# Antibody recognition of an archaeal Toprim domain-containing protein

The target was a Toprim domain-containing protein from unclassified Candidatus Bathyarchaeota.

Target sequence: MPSIYLNRLSKEERRKLEIYRDLESLAYEMNLTLDAVIVEGSHDKATLKSLGFKIPILQVSCGRTFNQIVDDMVEKFKKVAILTDFDEEGERISRKLTELMERGGVKVDSFYRNSFKKLMKEAGLTTLESIYTLKQELFSRT

Starting antibody Fv, numbered sequentially along each chain: VH: QVQLKESGPGLVAPSQSLSITCTVSGLSGTILVWNWVRQPPGKGLEWLGMIFNTGQPFYNSTLKSRLSISKDNSKSQIFLKMNSLQTIDDARYYCVRFELGKPTTEYWGQGTLVTVSA VL: QAVVTQESALTTSPGETVTLTCRSSTGAVADGKLVNWVQEKPDHLFTGLIGARSNREPGVPARFSGSLIGDKAALTITGAQTEDEAIYFCALYYNGLSVFGGGTKLTVL

Here is the predicted structure of the unmutated complex.
Amino acid sequence: MPSIYLNRLSKEERRKLEIYRDLESLAYEMNLTLDAVIVEGSHDKATLKSLGFKIPILQVSCGRTFNQIVDDMVEKFKKVAILTDFDEEGERISRKLTELMERGGVKVDSFYRNSFKKLMKEAGLTTLESIYTLKQELFSRT
Amino acid sequence: QVQLKESGPGLVAPSQSLSITCTVSGLSGTILVWNWVRQPPGKGLEWLGMIFNTGQPFYNSTLKSRLSISKDNSKSQIFLKMNSLQTIDDARYYCVRFELGKPTTEYWGQGTLVTVSA
Amino acid sequence: QAVVTQESALTTSPGETVTLTCRSSTGAVADGKLVNWVQEKPDHLFTGLIGARSNREPGVPARFSGSLIGDKAALTITGAQTEDEAIYFCALYYNGLSVFGGGTKLTVL
Repeated sequence: MPSIYLNRLSKEERRKLEIYRDLESLAYEMNLTLDAVIVEGSHDKATLKSLGFKIPILQVSCGRTFNQIVDDMVEKFKKVAILTDFDEEGERISRKLTELMERGGVKVDSFYRNSFKKLMKEAGLTTLESIYTLKQELFSRT
Repeated sequence: QVQLKESGPGLVAPSQSLSITCTVSGLSGTILVWNWVRQPPGKGLEWLGMIFNTGQPFYNSTLKSRLSISKDNSKSQIFLKMNSLQTIDDARYYCVRFELGKPTTEYWGQGTLVTVSA
Repeated sequence: QAVVTQESALTTSPGETVTLTCRSSTGAVADGKLVNWVQEKPDHLFTGLIGARSNREPGVPARFSGSLIGDKAALTITGAQTEDEAIYFCALYYNGLSVFGGGTKLTVL
């Protein structure tokens, strides 16, 4: 649908559409290169599913400690990415989880987190769930 | 319609480098993975590596010290470079494009024959 | 390192149903990693058939279907035709790597 209407989009809408498509492209790339991805909450999980993620999406806000989550992951996964929010708290969570996972032998990829961060900054977004809002803004038209 | 065409040297002397160019034409999706694959005479397929839209390459672990994959989006070209060829590298080399999405699609070039002559 | 195993050869007859399988030594097929099926015909003609385990590619006849059977990916040809005589490869995409199976030579007599 968006490609049908490109000539009718404003310059700003066209720019945001390109960013959204780049986020989708990252999601499909991660399906092929990673075992799993970690997010903060259930809204973030739903947002990533809407981008096309097919690999396991794990939540930190699930009633378990970071150590418990990491213990389960080191048994199942070898390479993961952490997509917590890109605000101060989300960056702190990312650093803590990375430390624990690499100590347990799980490789934590930073390329995809940094790629998401860059694209989201270009769209003026810091929380993962706000990607869903961007999607609604772009595709609320028929 | 997507079309892929590999262009390579045909004949390569031992210990020399191979360079193959894959030229893409036709309609294209936005979520792409480019693969290089080879088939030695009378044998099966061997994956060499892939490159994503991000430009991030991944290589067959046994060959990665000899391989380089890159792309030039402005020319719609994907490149394979392989160093230090020996006769074991005789094969038909293919450029393969995956379009990731719904539906997933896979397009193969006709391949280019590479022979390493002593 | 993943090793992908396929039957080396299968024989069927026109109108019969035949199933080709693809197993990973690492269990990645059972883990839902991406599996593609490709057909090779003379002279070096490769055609994608099934992507993402079950998605039939555009233009591929409906008699071809992909599925998961136990720990194996499966390509089923329902009502095989003589033109289906070919070599069939599965390709597994696994954590930044891809591995082809050895290929199954299908004979239709």

All structures and binding outcomes here were computed, and none was tested experimentally.

## 1. Heavy-chain L100F and light-chain N95D

With L100F/N95D in place, the binder was predicted to fall far below the starting design, which remained the working design. Heavy-chain L100 in CDR-H3 had rested against target L32, while light-chain N95 in CDR-L3 had hydrogen-bonded to that residue, backbone to backbone. The mutant could not be placed reliably, so neither the aromatic bulk nor the negative charge could be singled out.

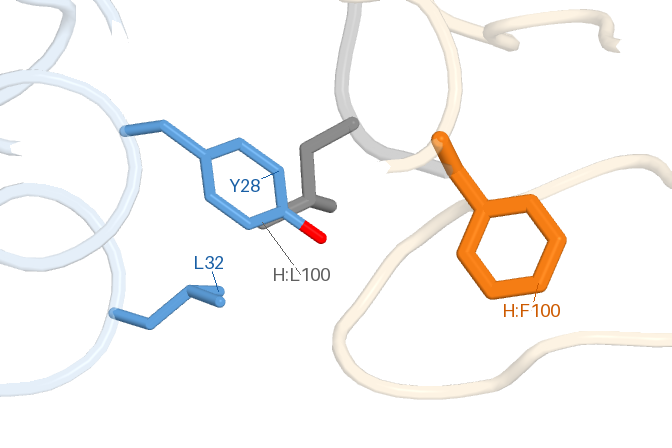
Heavy-chain L100F near target Y28 and L32, with the old side chain gray, the new one orange and target residues blue. Here and below, any dashes link polar atoms that lie close in one sampled model; the description keeps to bonds found in a majority of the models.

## 2. Heavy-chain T30R/F52A/F58Y

T30R/F52A/F58Y gave a likely poorer binder in the prediction. Heavy-chain R30 formed new salt bridges with target E18 and D22, and Y58 retained the contact with target T33. However, F52 in CDR-H2 had covered target E29, L32 and T33, whereas alanine reached only E29. The pose shifted, and heavy-chain Q56 lost its hydrogen bond to target Y112. Losing the ring may have outweighed the added charge pairs.

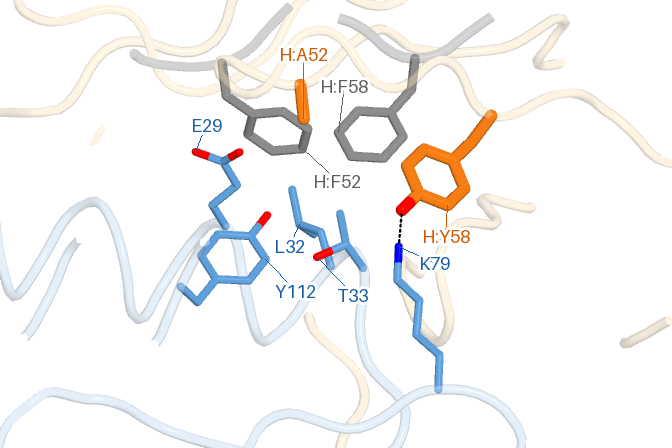
Heavy-chain F52A/F58Y with target E29, L32, T33, K79 and Y112.

## 3. Heavy-chain L100N and light-chain L34F

The computed effect of L100N/L34F on binding was strongly unfavorable. Both leucines had touched target L32, and replacing one with a polar amide and the other with a larger ring left no dependable pose. Disruption of this hydrophobic cluster was a plausible cause.

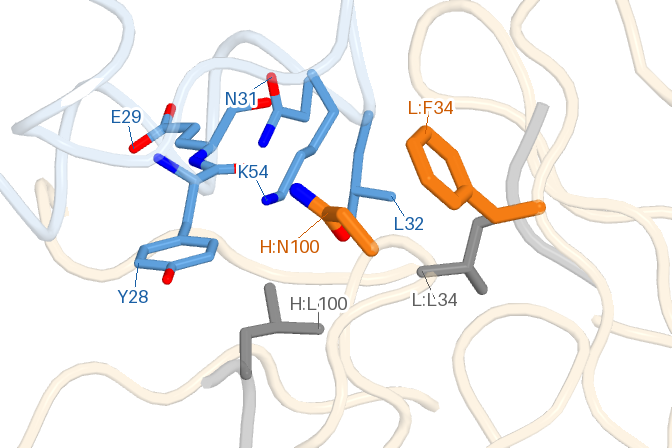
Heavy-chain L100N and light-chain L34F, superimposed on the earlier pose, near target Y28, E29 and L32.

## 4. Heavy-chain F58Y and light-chain Y93D

Predicted affinity following F58Y/Y93D was much lower. Heavy-chain F58 had lain against target T33 and light-chain Y93 against target L32. No trustworthy pose emerged. A carboxylate would suit a leucine neighbor poorly, although Y93D was not tested alone.

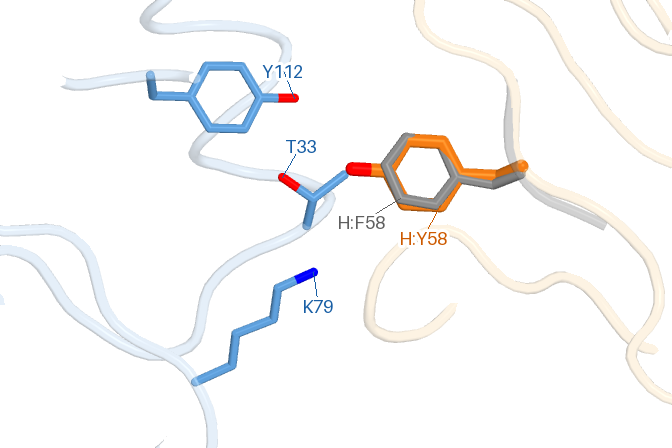
Heavy-chain F58Y with target T33, K79 and Y112.

## 5. Heavy-chain G101K

For G101K, the prediction was better binding, and this mutant became the working design. The CDR-H3 glycine had made no persistent contact. Lysine lay against target Y28 and formed a salt bridge with target E24. Its hydrocarbon stem and charged tip suited an aromatic and an acidic residue one helical turn apart.

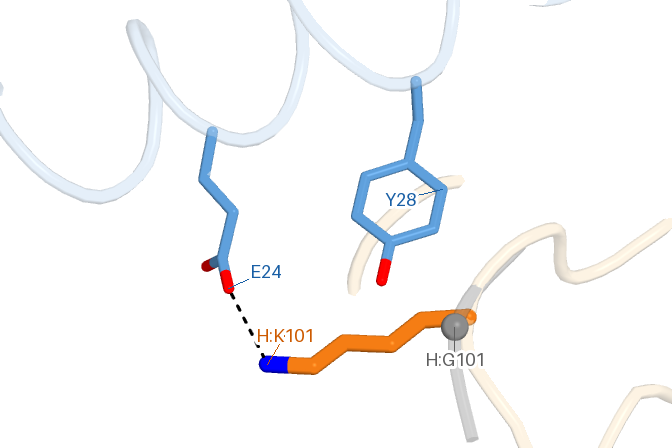
Heavy-chain G101K with target E24 and Y28.

## 6. Heavy-chain Q56R and light-chain N95R

With Q56R/N95R in place, the binder was expected to outbind the working design, and both substitutions were carried forward. Heavy-chain R56 preserved glutamine's contact with target F111 and hydrogen bond to Y112, adding a salt bridge to D109. Light-chain R95 exchanged the backbone bond to target L32 for contacts with D35 and K78, pairing with the acid despite the lysine's like charge. Heavy-chain T54 lost some contact with target E29. Either new charge pair could have contributed to the gain.

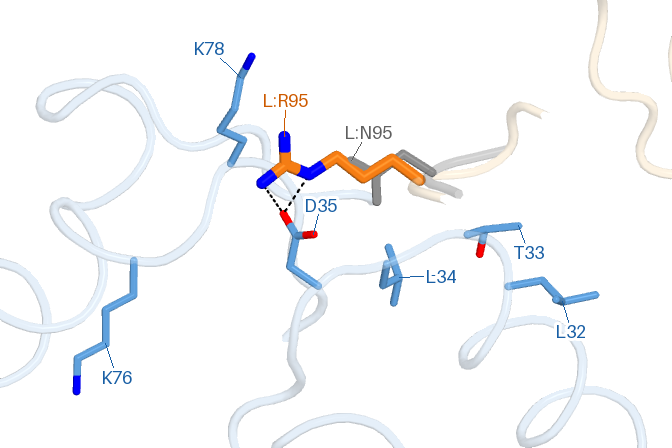
Light-chain N95R with target L32, T33, D35 and K78.

## 7. Heavy-chain L32A/T54S and light-chain V35P

L32A/T54S/V35P yielded a better predicted binder and became the working design. Heavy-chain S54, like threonine, hydrogen-bonded to target E29 and touched F111. Heavy-chain position 32 and light-chain position 35 made no lasting target contact before or after. The contacts therefore did not explain the improvement.

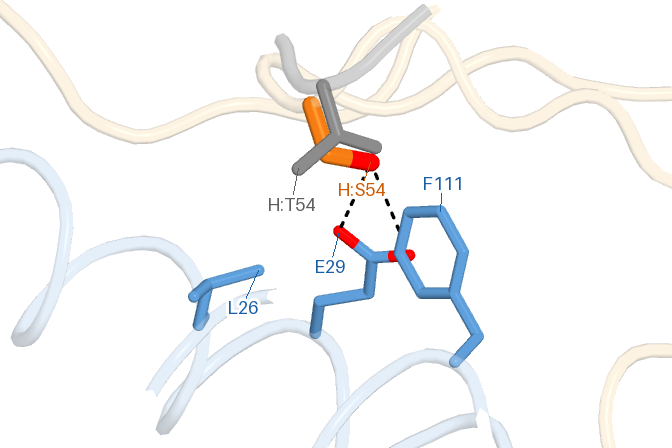
Heavy-chain T54S with target L26, E29 and F111.

## 8. Heavy-chain F52Y

The modelled effect of F52Y was unfavorable. Tyrosine covered target E29, L32 and T33 just as phenylalanine had. Elsewhere, heavy-chain K101 lost close packing with target E24, while heavy-chain R56 gained packing with target Y112 and light-chain R95 a backbone bond to target L32. These exchanges offered no clear explanation, but the added hydroxyl may have been awkward to accommodate in a partly nonpolar site.

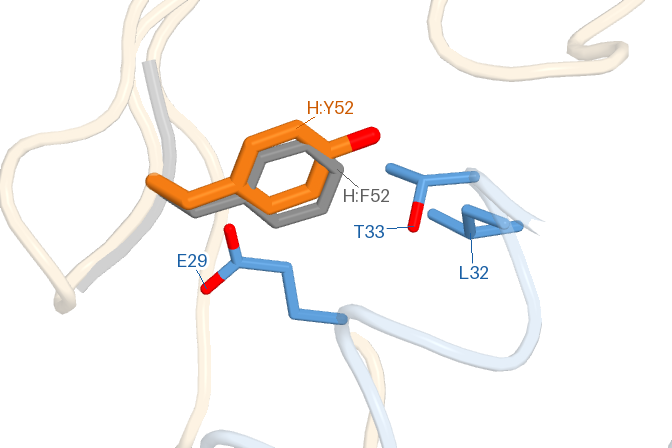
Heavy-chain F52Y with target E29, L32 and T33.

## 9. Heavy-chain I31P and light-chain R95N

Computed affinity following I31P/R95N was essentially unchanged, and the mutant was not adopted. In CDR-H1, proline preserved isoleucine's contacts with target E24, S25 and Y28. Light-chain N95 gave up the salt bridge but hydrogen-bonded to target D35 and regained the backbone bond to target L32. Neutral hydrogen bonds apparently could replace the charge pair.

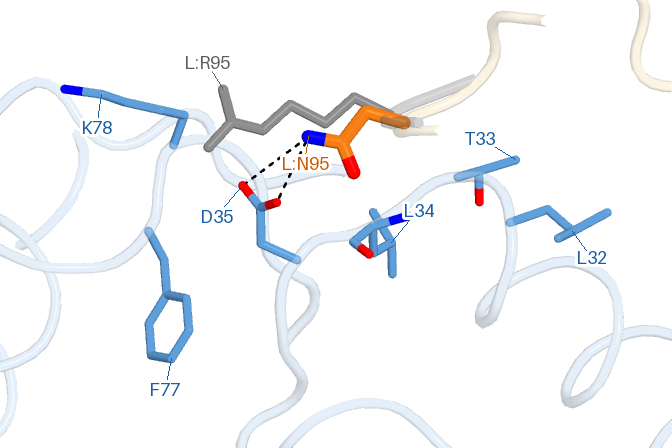
Light-chain R95N with target L32, T33, D35 and K78.

## 10. Heavy-chain F58Y/L100Q and light-chain G96S

For F58Y/L100Q/G96S, the prediction was weaker binding. Heavy-chain Y58 still touched target T33 and gained a hydrogen bond to Y112, while heavy-chain R56 lost its own. Heavy-chain Q100 kept leucine's contact with target Y28 but not L32, and light-chain S96 lacked glycine's backbone bond to L32. The salt bridge from heavy-chain K101 to target E24 also disappeared. Any of these losses could have mattered.

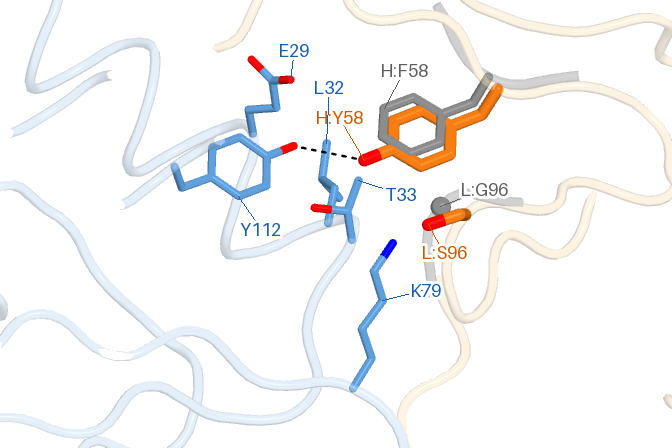
Heavy-chain F58Y and light-chain G96S with target L32, T33 and Y112.

## 11. Heavy-chain I31P/F52L

With I31P/F52L in place, the binder was predicted to underperform the working design by a wide margin. Heavy-chain L52 reached only target E29, and P31 only target S25. The pose shifted, separating heavy-chain L100 from target L32. Because I31P had been tolerated in mutant 9, suspicion fell on the missing ring, whose broad, flat face leucine could not reproduce.

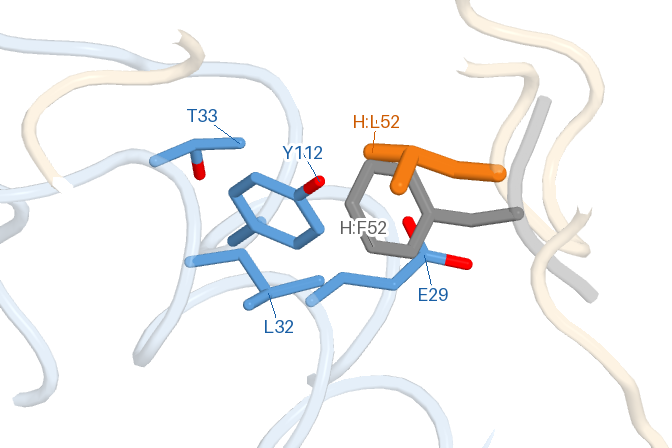
Heavy-chain F52L with target E29, L32, T33 and Y112.

## 12. Heavy-chain N53S

N53S gave a binder predicted to be on par with the working design, which was retained. Asparagine in CDR-H2 had hydrogen-bonded to target S25, whereas the shorter serine only grazed it. That bond apparently contributed little, perhaps because water could satisfy the same polar groups.

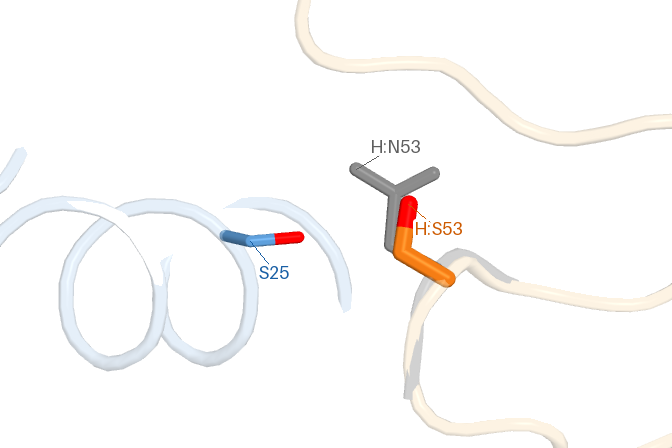
Heavy-chain N53S with target S25.

## 13. Heavy-chain K101L

The computed effect of K101L was unfavorable. Leucine kept the contact with target Y28 and reached L32, but could not pair with E24. Heavy-chain L100 lost contact with target Y28, and light-chain L34 with target L32. Together with the glycine result, this suggested that the position benefited from a long cationic side chain, for which hydrophobic bulk was no substitute.

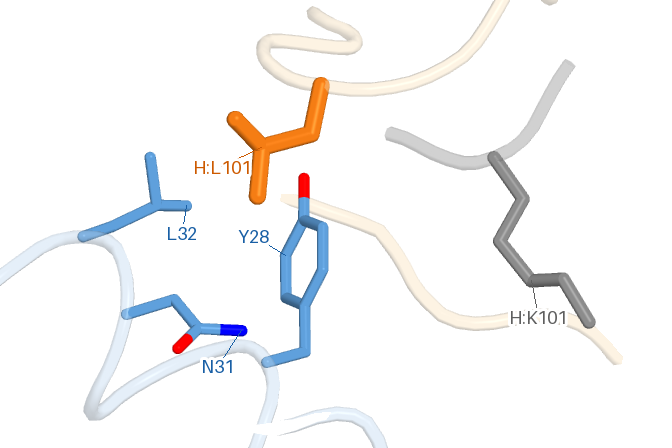
Heavy-chain K101L, with the earlier binder superimposed on the new pose, near target Y28, N31 and L32.

## 14. Heavy-chain I31N and light-chain Y94W/R95W

Predicted affinity following I31N/Y94W/R95W was far lower. Heavy-chain N31 touched target Y28 but lost E24 and S25. Light-chain W94 lost tyrosine's marginal contacts, while W95 stayed against target D35 and K78, with a hydrogen bond replacing the salt bridge. Since that bridge had seemed dispensable in mutant 9, poorer coverage of the helix or the bulk of adjacent tryptophans was a likelier cause.

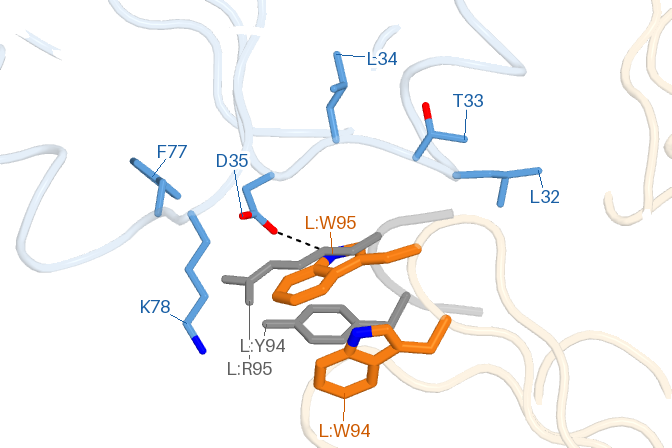
Light-chain Y94W/R95W with target L32, D35 and K78.

## 15. Light-chain G96P

For G96P, the prediction was no appreciable difference, and the substitution was not kept. Proline, which has no amide hydrogen, lost glycine's backbone bond to target L32 but touched T33. Light-chain Y93 gained a hydrogen bond to the target L32 backbone, while light-chain L34 and R95 lost packing contacts. Gains and losses seemed to balance.

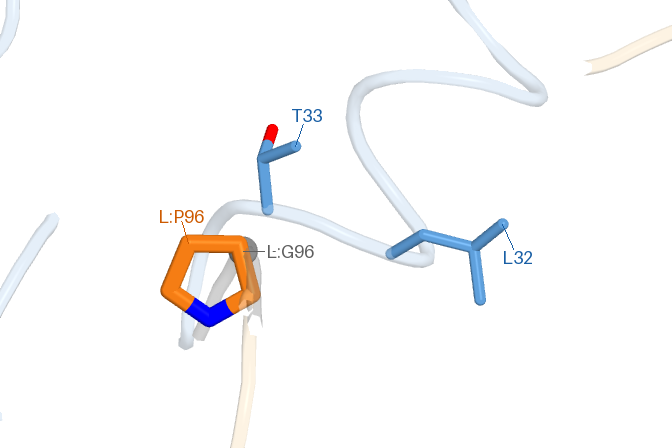
Light-chain G96P with target L32 and T33.

## The final design and what the target favored

Mutant 7 was the best overall, with a confidently modelled interface and predicted binding far better than at the start. It carried heavy-chain L32A/T54S/Q56R/G101K and light-chain V35P/N95R.

Final sequence: VH: QVQLKESGPGLVAPSQSLSITCTVSGLSGTIAVWNWVRQPPGKGLEWLGMIFNSGRPFYNSTLKSRLSISKDNSKSQIFLKMNSLQTIDDARYYCVRFELKKPTTEYWGQGTLVTVSA VL: QAVVTQESALTTSPGETVTLTCRSSTGAVADGKLPNWVQEKPDHLFTGLIGARSNREPGVPARFSGSLIGDKAALTITGAQTEDEAIYFCALYYRGLSVFGGGTKLTVL

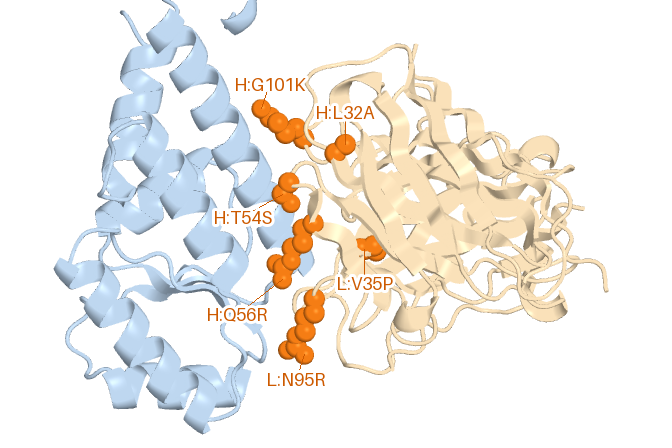
The final complex, with the target pale blue, the binder pale orange and side chains differing from the start as orange spheres.

The predictions favored nonpolar coverage of the target helix around Y28, L32 and T33. Heavy-chain position 52 did best with phenylalanine, and even tyrosine was worse. Heavy-chain F58 and L100 and light-chain L34 and Y93 completed this patch, while heavy-chain position 31 accepted isoleucine or, in one setting, proline.

Around the patch, the predictions favored partners for the target's acids: heavy-chain K101 for E24, most clearly, along with heavy-chain R56 for D109, a small hydroxyl side chain at heavy-chain 54 for E29, and arginine or asparagine at light-chain 95 for D35. Heavy-chain N53 and light-chain G96 each tolerated a replacement.

The changes to avoid were replacing heavy-chain F52 and removing the charge at heavy-chain 101. Polar or bulkier replacements around target L32, as well as heavy-chain F58Y, also accompanied weaker predicted binding, though only in combination with other substitutions.